# A nanobody against a DUF86 protein, step by step

The target was a DUF86 domain-containing protein from Alphaproteobacteria: MPSSNPKQRYKDIIKSISDIYDDLSDMKFEDLLKDGKTFRSVVYSLQTISEAAVKLGYHAEEHASNVDWRSIRGFGNISRHDYGEVSPVIIWETVHNDLPILVTECQNIIEKLENSPNPDGSNPIKGKL

The starting nanobody (both chains are numbered sequentially, with no antibody scheme): QVQLVESGGGSVQAGGSLRLSCAASGNTEYIYMMGWFRQGPGKEREGVASIRINDGKTYYTDSVKGRFTISQDNAKNTIYLQMNSLKPEDTAMYFCAGGFVNSRAAFEPSKYKYWGRGTQVTVSS

In silico complex, binder last:
């Protein structure tokens, strides 16, 4: 179901990106290949981002067209049984190429919502998709 | 909604020291990285030093390692750049920058959302 508080969902995404950056710190790709605990932690944080993106529904596409929200939501298909099958290269590229754009767009959206007459993010044109 | 204000620039002879300050105000809770960039005459803006705000981890370009120290005072929302053993080639406009920047992009100007107006540092022979 679409979130009743889109601003909080964008904040949740930003926090999860912060957790990923903390976990990876200064690791090289080769270090990630050898650190299963860090790898699983990053995958979990990406799943959390995916869940927040699902809860945002179309609000995300309306406000941040530069982000491939479909791909972000696709990380929600990762299961515990598939962790060893998740490509470290894809995780690495996502973190370094896609997350910087995502965090910037989430921050822009939050700033706009905080300055809006309707800061809860409600859409007066209900059902327009 | 974030303002960054630099201070502490000036003129100094080679071998001297300067301390730059950058005070942040506004919605600073979303700044993950802050840093110093510099631009010399006819040159592109380049990274100098960066600091990760949540834990204070520091990053330096090779040209300043051992001479410059970046630090923070989170109670004042301020970062500092202590510049020692200054050389004429350190002459530049120094800019404070802030953003939600991964440490691998610590010195990529295009990744920083917020910028100060800069403070001039001039090192004479």
């Amino acid at each position: 179901m679409p979130s009743s508080n889109p601003k909080q969902r964008y904040k949740d995404i930003i926090k999860s990106i912060s957790d990923i950056y903390d976990d990876l710190s200064d690791m090289k790709f080769e270090d990630l290949l050898k650190d299963g605990k860090t790898f699983r932690s990053v995958v979990y944080s990406l799943q959390t981002i995916s869940e927040a993106a699902v809860k945002l529904g179309y609000h995300a596409e309306e406000h941040a067209s530069n982000v491939d929200w479909r791909s972000i939501r696709g990380f929600g298909n990762i299961s515990r049984h598939d962790y060893g099958e998740v490509s470290p290269v894809i995780i690495w590229e996502t973190v370094h190429n896609d997350l910087p754009i995502l965090v910037t767009e989430c921050q822009n959206i939050i700033e706009k919502l905080e300055n809006s007459p309707n800061p809860d993010g409600s859409n007066p044109i209900k059902g327009k998709l | 909604q974030v303002q960054l204000v630099e201070s502490g620039g000036g003129s100094v002879q080679a071998g001297g020291s300067l301390r730059l300050s950058c005070a942040a105000s506004g919605n600073t809770e979303y700044i993950y990285m802050m840093g110093w960039f510099r631009q010399g005459p006819g040159k592109e803006r380049e990274g100098v030093a960066s600091i990760r705000i949540n834990d204070g981890k520091t990053y330096y370009t090779d040209s300043v390692k051992g001479r410059f120290t970046i630090s923070q005072d989170n109670a004042k929302n301020t970062i500092y750049l202590q510049m020692n053993s200054l050389k004429p080639e350190d002459t530049a406009m120094y800019f404070c920058a802030g953003g939600f920047v991964n440490s691998r992009a610590a010195f990529e100007p295009s990744k920083y959302k917020y910028w100060g107006r800069g403070t001039q540092v001039t090192v004479s022979s």

All structures and binding effects here were predicted by computation, not measured.

## Step 1: N54F and F100D

On this prediction, N54F in CDR2 with F100D in CDR3 would make binding far weaker. Binder N54 had hydrogen-bonded to target D22, while F100 had nestled among the target's helical residues I14, S18, Y21, V103 and Q107. The variant had no reliable pose. A carboxylate plausibly suited that largely nonpolar patch poorly, though either change could have contributed.

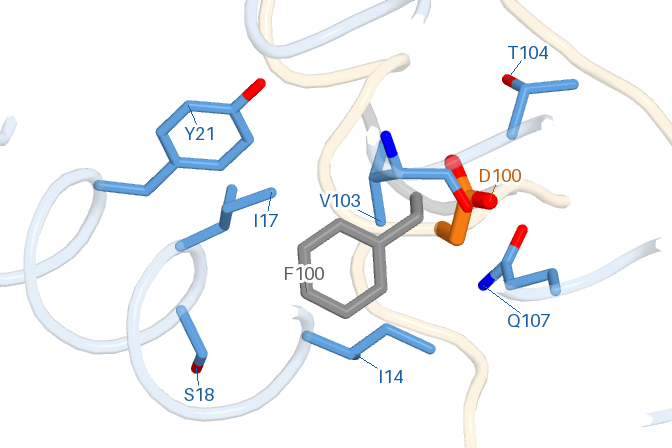
F100D, laid onto the earlier pose, near target I14, Y21 and V103, with the old side chain gray, the new one orange and target residues blue. Each close-up shows one of several predicted models, with close polar atoms joined by dashes; the text follows the consensus of the predictions, so the two can differ.

## Step 2: N27S and F100Y

With N27S in CDR1 and F100Y, predicted recognition was far poorer than in the incumbent, still the starting design. Binder N27 had only grazed target E114, and no convincing complex emerged. The extensive packing of F100 made its replacement the likelier cause.

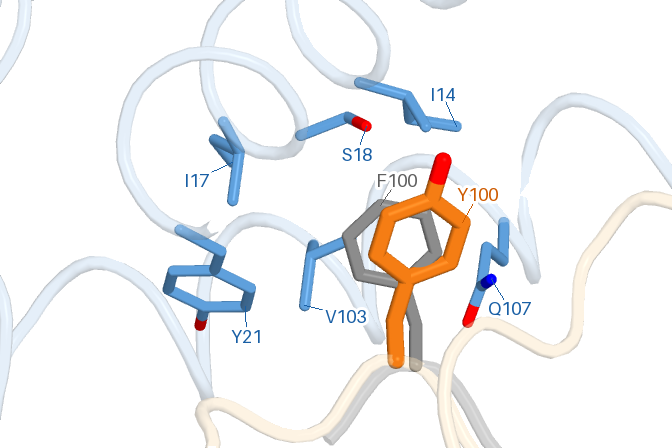
F100Y near target I14, S18, Y21 and V103.

## Step 3: N102L

For predicted binding, N102L in CDR3 was harmful. The asparagine had rested against target Y21; leucine kept that contact and also reached target H96. The added packing left the setback unexplained.

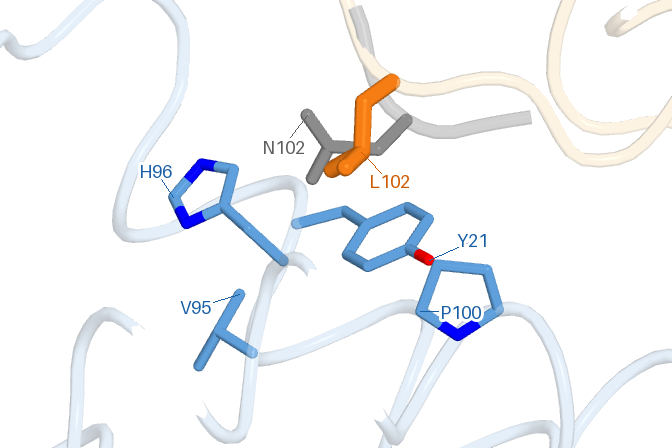
N102L near target Y21, V95 and H96.

## Step 4: F100Y

With F100Y alone, modelled affinity fell steeply, and the nanobody could not be placed with confidence. Tyrosine adds only a hydroxyl to phenylalanine, so the site around target I14, Y21 and V103 probably lacked room or a partner for a polar tip.

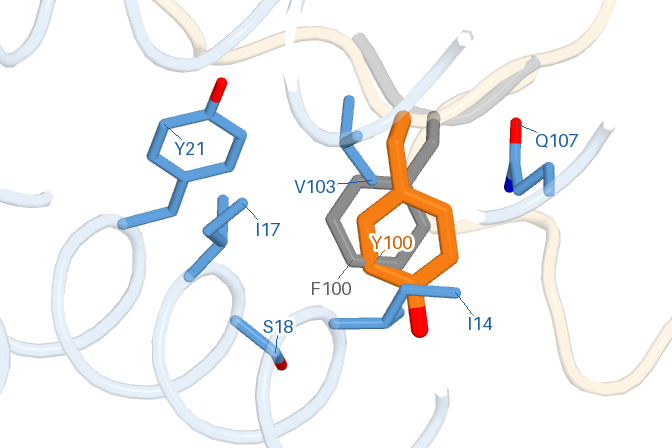
F100Y beside target I14, I17, Y21 and V103.

## Step 5: V101W

Against the incumbent, V101W in CDR3 was computed to be far worse. The valine had merely brushed target Y21, yet the tryptophan variant had no dependable pose. The bulky ring may have distorted the loop that presented binder F100.

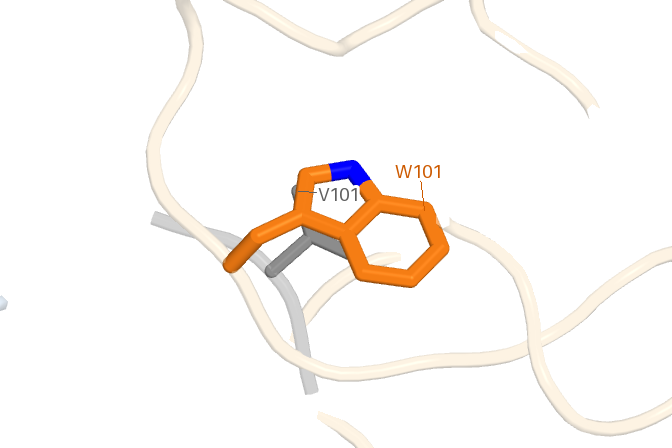
V101W, with no target residue close enough to be drawn.

## Step 6: R104E and Y114V

Predicted affinity after R104E and Y114V, both in CDR3, was greatly reduced. Binder R104 had lain against target W92 and H96 and hydrogen-bonded to the M27 backbone; binder Y114 had hydrogen-bonded to target E111. No trustworthy pose remained. Repulsion between the new glutamate and target D26 was one possible cause, but the changes were not separated.

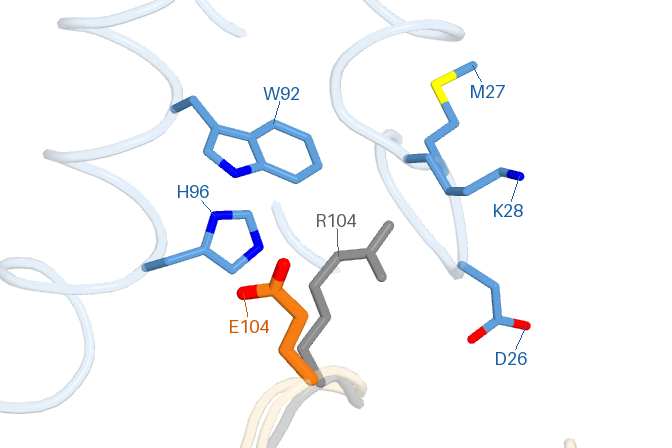
R104E, laid onto the earlier pose, near target D26, M27, W92 and H96.

## Step 7: K113R

K113R in CDR3 was predicted to strengthen binding. Arginine retained the lysine's hydrogen bond to target N108 and salt bridge with E111, and added packing against Q107, which binder Y30 gave up. Its broad, flat guanidinium group probably fitted this polar helix face better. The variant became the incumbent.

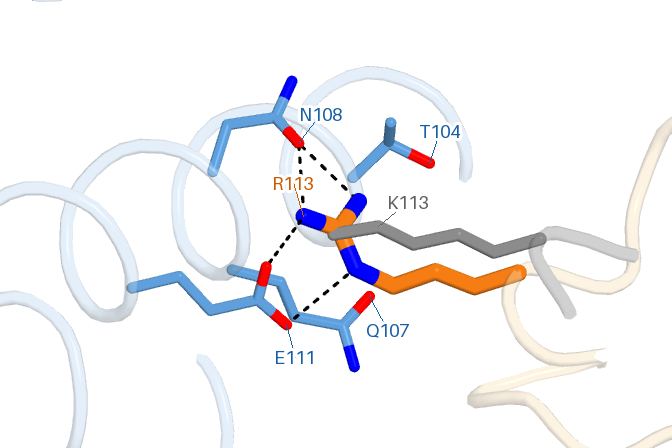
K113R near target Q107, N108 and E111.

## Step 8: R52E and R104W

With R52E in CDR2 and R104W, modelled recognition was poorer than in the incumbent. The tryptophan packed against target L24, W92 and H96 and hydrogen-bonded to the M27 backbone. Binder E52, however, lost the arginine's hold on target S25 and sat near the like-charged D22. Binder N54 and Y59 also let go of target D22 and D26, respectively, suggesting that repulsion had loosened CDR2.

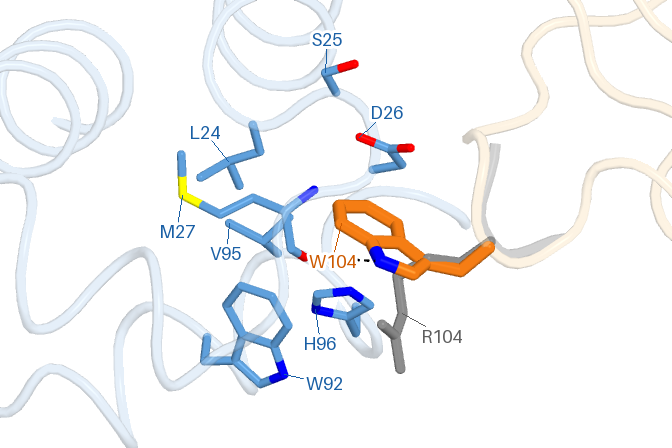
R104W near target L24, M27, W92 and H96.

## Step 9: S103T and R113K

S103T in CDR3 with the reversal R113K was detrimental to predicted binding. Binder S103 had hydrogen-bonded to target D26 and the S25 backbone, whereas the branched threonine hardly reached that loop. Lysine also surrendered the packing on target Q107, so both changes may have cost something.

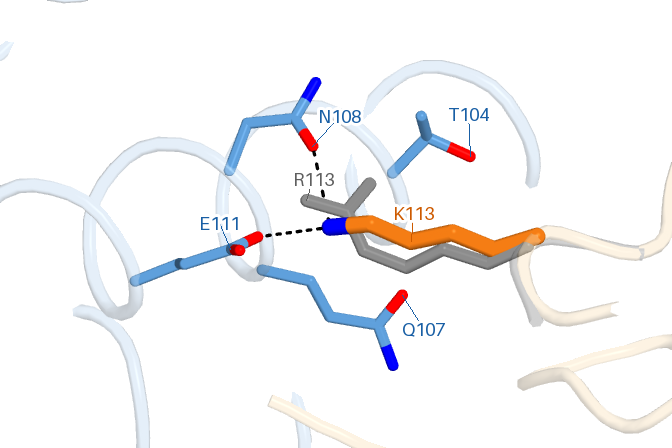
R113K near target Q107, N108 and E111.

## Step 10: N102L

When N102L was made on the arginine-bearing incumbent, computed affinity dropped sharply. Leucine again touched target Y21 and H96. Binder K57 gained packing on target D26, but S103 lost its hydrogen bond to the target's S25 backbone. That hinted at a shift in CDR3, without fully explaining so large a decline.

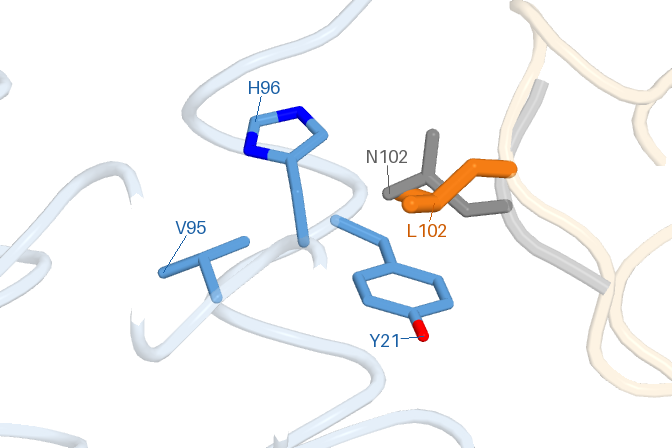
N102L beside target Y21, V95 and H96.

## Step 11: R52M and N102I

The pair R52M and N102I was predicted to bind far worse than the incumbent, and yielded no credible pose. Methionine could not replace the arginine's hydrogen bond to target S25, and isoleucine put another aliphatic group where asparagine had met target Y21. Neither could be singled out.

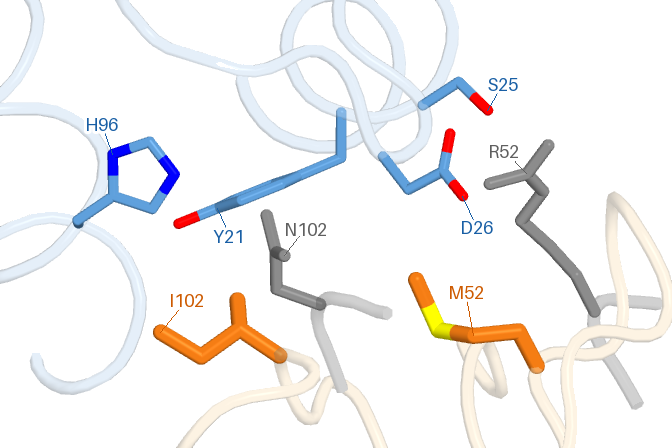
N102I and R52M near target Y21, S25, D26 and H96.

## Step 12: K57F and S103R

After K57F in CDR2 and S103R, expected affinity was much lower. Binder K57 had formed a salt bridge with target D26, and S103 had hydrogen-bonded to the same loop. The variant's placement was uncertain. Phenylalanine removed the charge pairing, and arginine may have been too long for the serine's place.

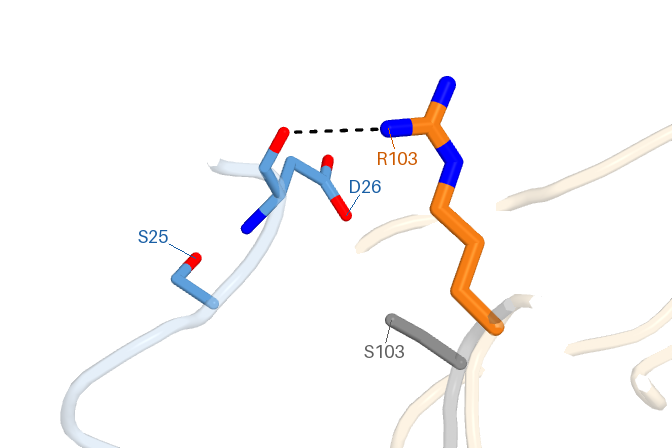
S103R near target S25 and D26.

## Step 13: R104S

By prediction, R104S would leave binding about the same. The arginine had packed against target W92 and H96, while serine only skimmed H96, so that packing apparently contributed little. The incumbent was kept.

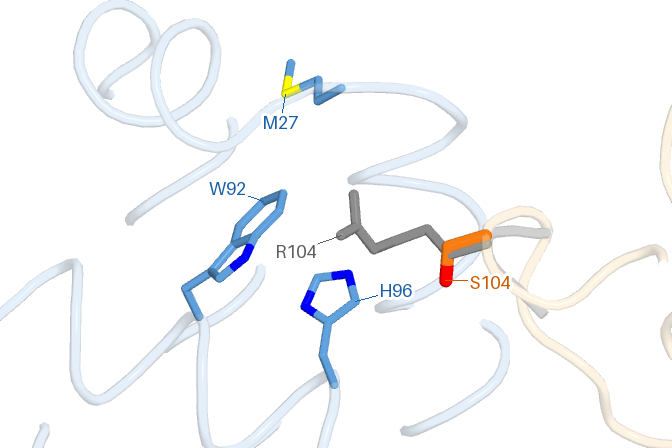
R104S near target M27, W92 and H96.

## Step 14: Y32A and R113Q

In the variant with Y32A in CDR1 and R113Q, predicted recognition was far below the incumbent's. Binder Y32 had packed on target Y21 and hydrogen-bonded to both the side chain and backbone of D22. Alanine could offer little of this, and glutamine lacked the arginine's charge for target E111. No pose was convincing, and either loss might have been responsible.

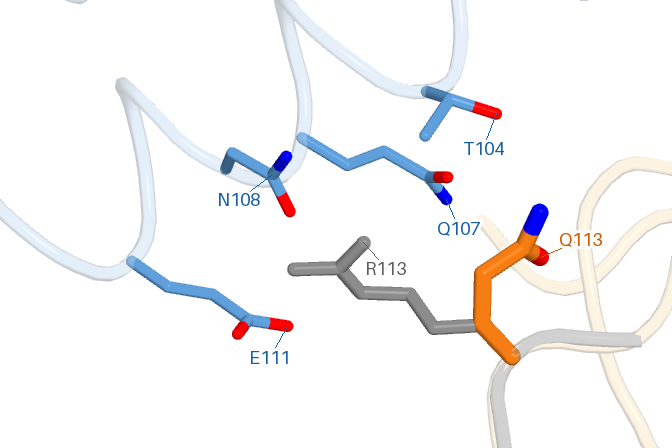
R113Q, laid onto the earlier pose, near target Q107, N108 and E111.

## Step 15: Y30I

For modelled binding, Y30I in CDR1 made little difference. Isoleucine kept the backbone hydrogen bond to target Q107 and packed on I14 and Q107 instead of I110. Binder Q1, N27 and E29 gained contacts at target E114 or K11, while binder Y59 released target D26 and R104 released H96. Gains and losses seemed to cancel, and the incumbent stayed.

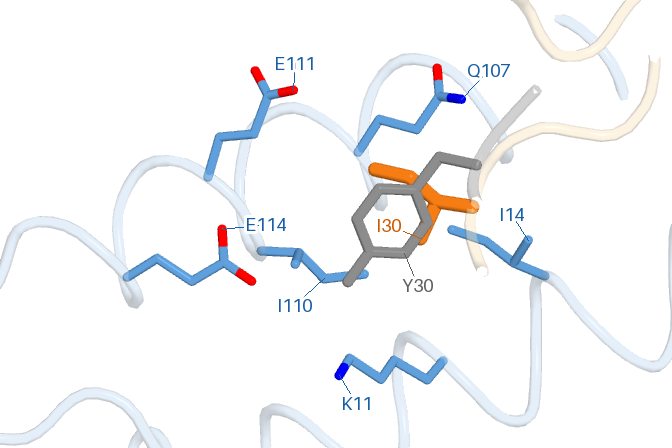
Y30I near target K11, I14, Q107 and I110.

## Step 16: Y30F and N54G

With Y30F and N54G, predicted affinity climbed. Binder F30 lost the backbone hydrogen bond to target Q107 but spread its packing from I110 to K11, I14 and Q107. Glycine gave up the asparagine's hydrogen bond to target D22. A nonpolar ring plausibly suited the surface around the target's isoleucines, although glycine's flexibility could also have helped. Both changes entered the incumbent.

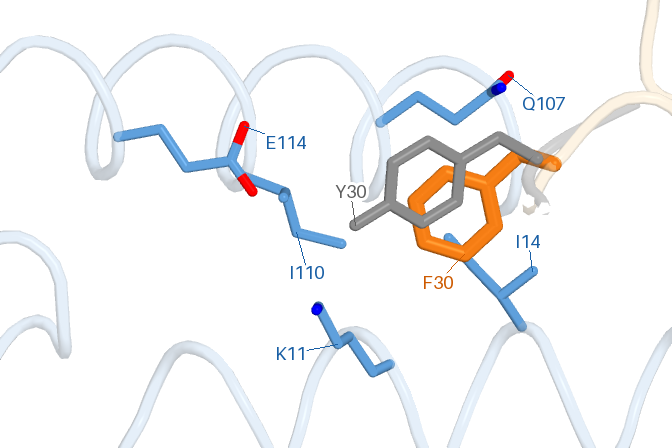
Y30F near target K11, I14, Q107 and I110.

## Step 17: G54N and N102L

Relative to the new incumbent, G54N with N102L was computed to be worse. Binder N54 recovered its hydrogen bond to target D22, and L102 again met target Y21 and H96. In CDR1, N27 and F30 gained contacts with target E114, E111 and Q107, though F30 left K11. The contacts did not explain the decline, but it matched leucine's earlier results.

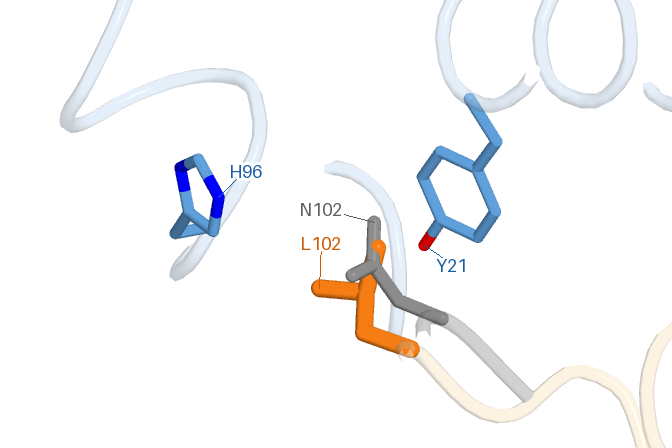
N102L near target Y21 and H96.

## Step 18: Y59F and Y114W

Predicted affinity after Y59F in CDR2 and Y114W was improved. Binder F59 still packed on target D26, without the tyrosine's hydrogen bond, and W114 only grazed target Q107. Backbone hydrogen bonds formed from binder Q1 to target E111 and from F30 to Q107. However, F30 left target K11 and I14, and binder E29 traded a salt bridge with target K11 for a place near the like-charged E114. These mixed shifts gave no clear reason for the gain. Both changes were carried forward.

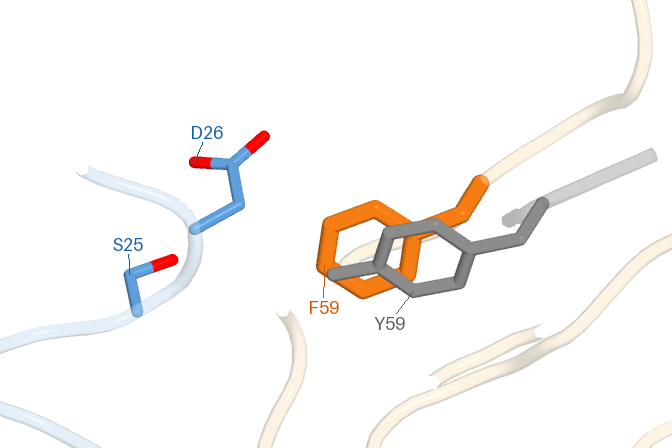
Y59F near target S25 and D26.

## The final design

The best design overall carried Y30F, N54G, Y59F, K113R and Y114W: QVQLVESGGGSVQAGGSLRLSCAASGNTEFIYMMGWFRQGPGKEREGVASIRIGDGKTFYTDSVKGRFTISQDNAKNTIYLQMNSLKPEDTAMYFCAGGFVNSRAAFEPSKYRWWGRGTQVTVSS

It was predicted to bind far better than the start, with a confidently modelled interface.

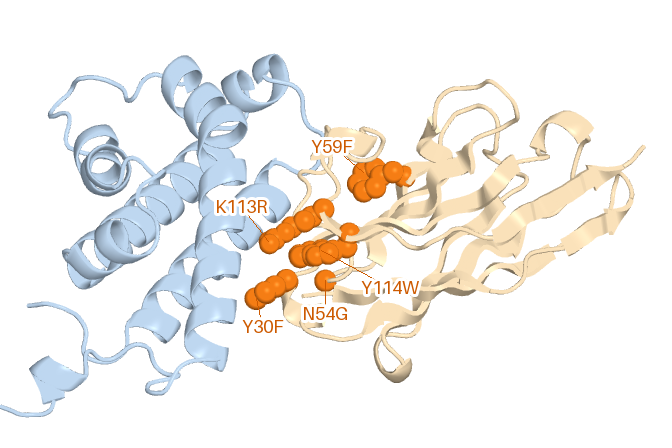
The final complex, with the target pale blue, the binder pale orange and side chains that differ from the start as orange spheres.

## What this target wants from a binder

The predictions favored a nonpolar aromatic core. Binder F100 covered target I14, I17, S18, Y21 and V103, and even an added hydroxyl was poorly tolerated. Binder F30 lay against target Q107 and I110, while Y32 joined ring packing on target Y21 with hydrogen bonding to D22.

Around that core, they favored arginine over lysine at binder position 113, where it finally hydrogen-bonded to target Q107 and N108. Variants retaining binder R52, K57 and the small S103, which faced the target's S25–D26 loop, fared better, though these were only changed in pairs. Likewise, G54, F59 and W114 earned no individual credit. Position 104 tolerated serine.

The predictions disfavored tryptophan at binder position 101 and leucine in place of N102, despite the leucine's extra packing. Every variant that added an acidic side chain, at 52, 100 or 104, also fared worse, although each carried a second change.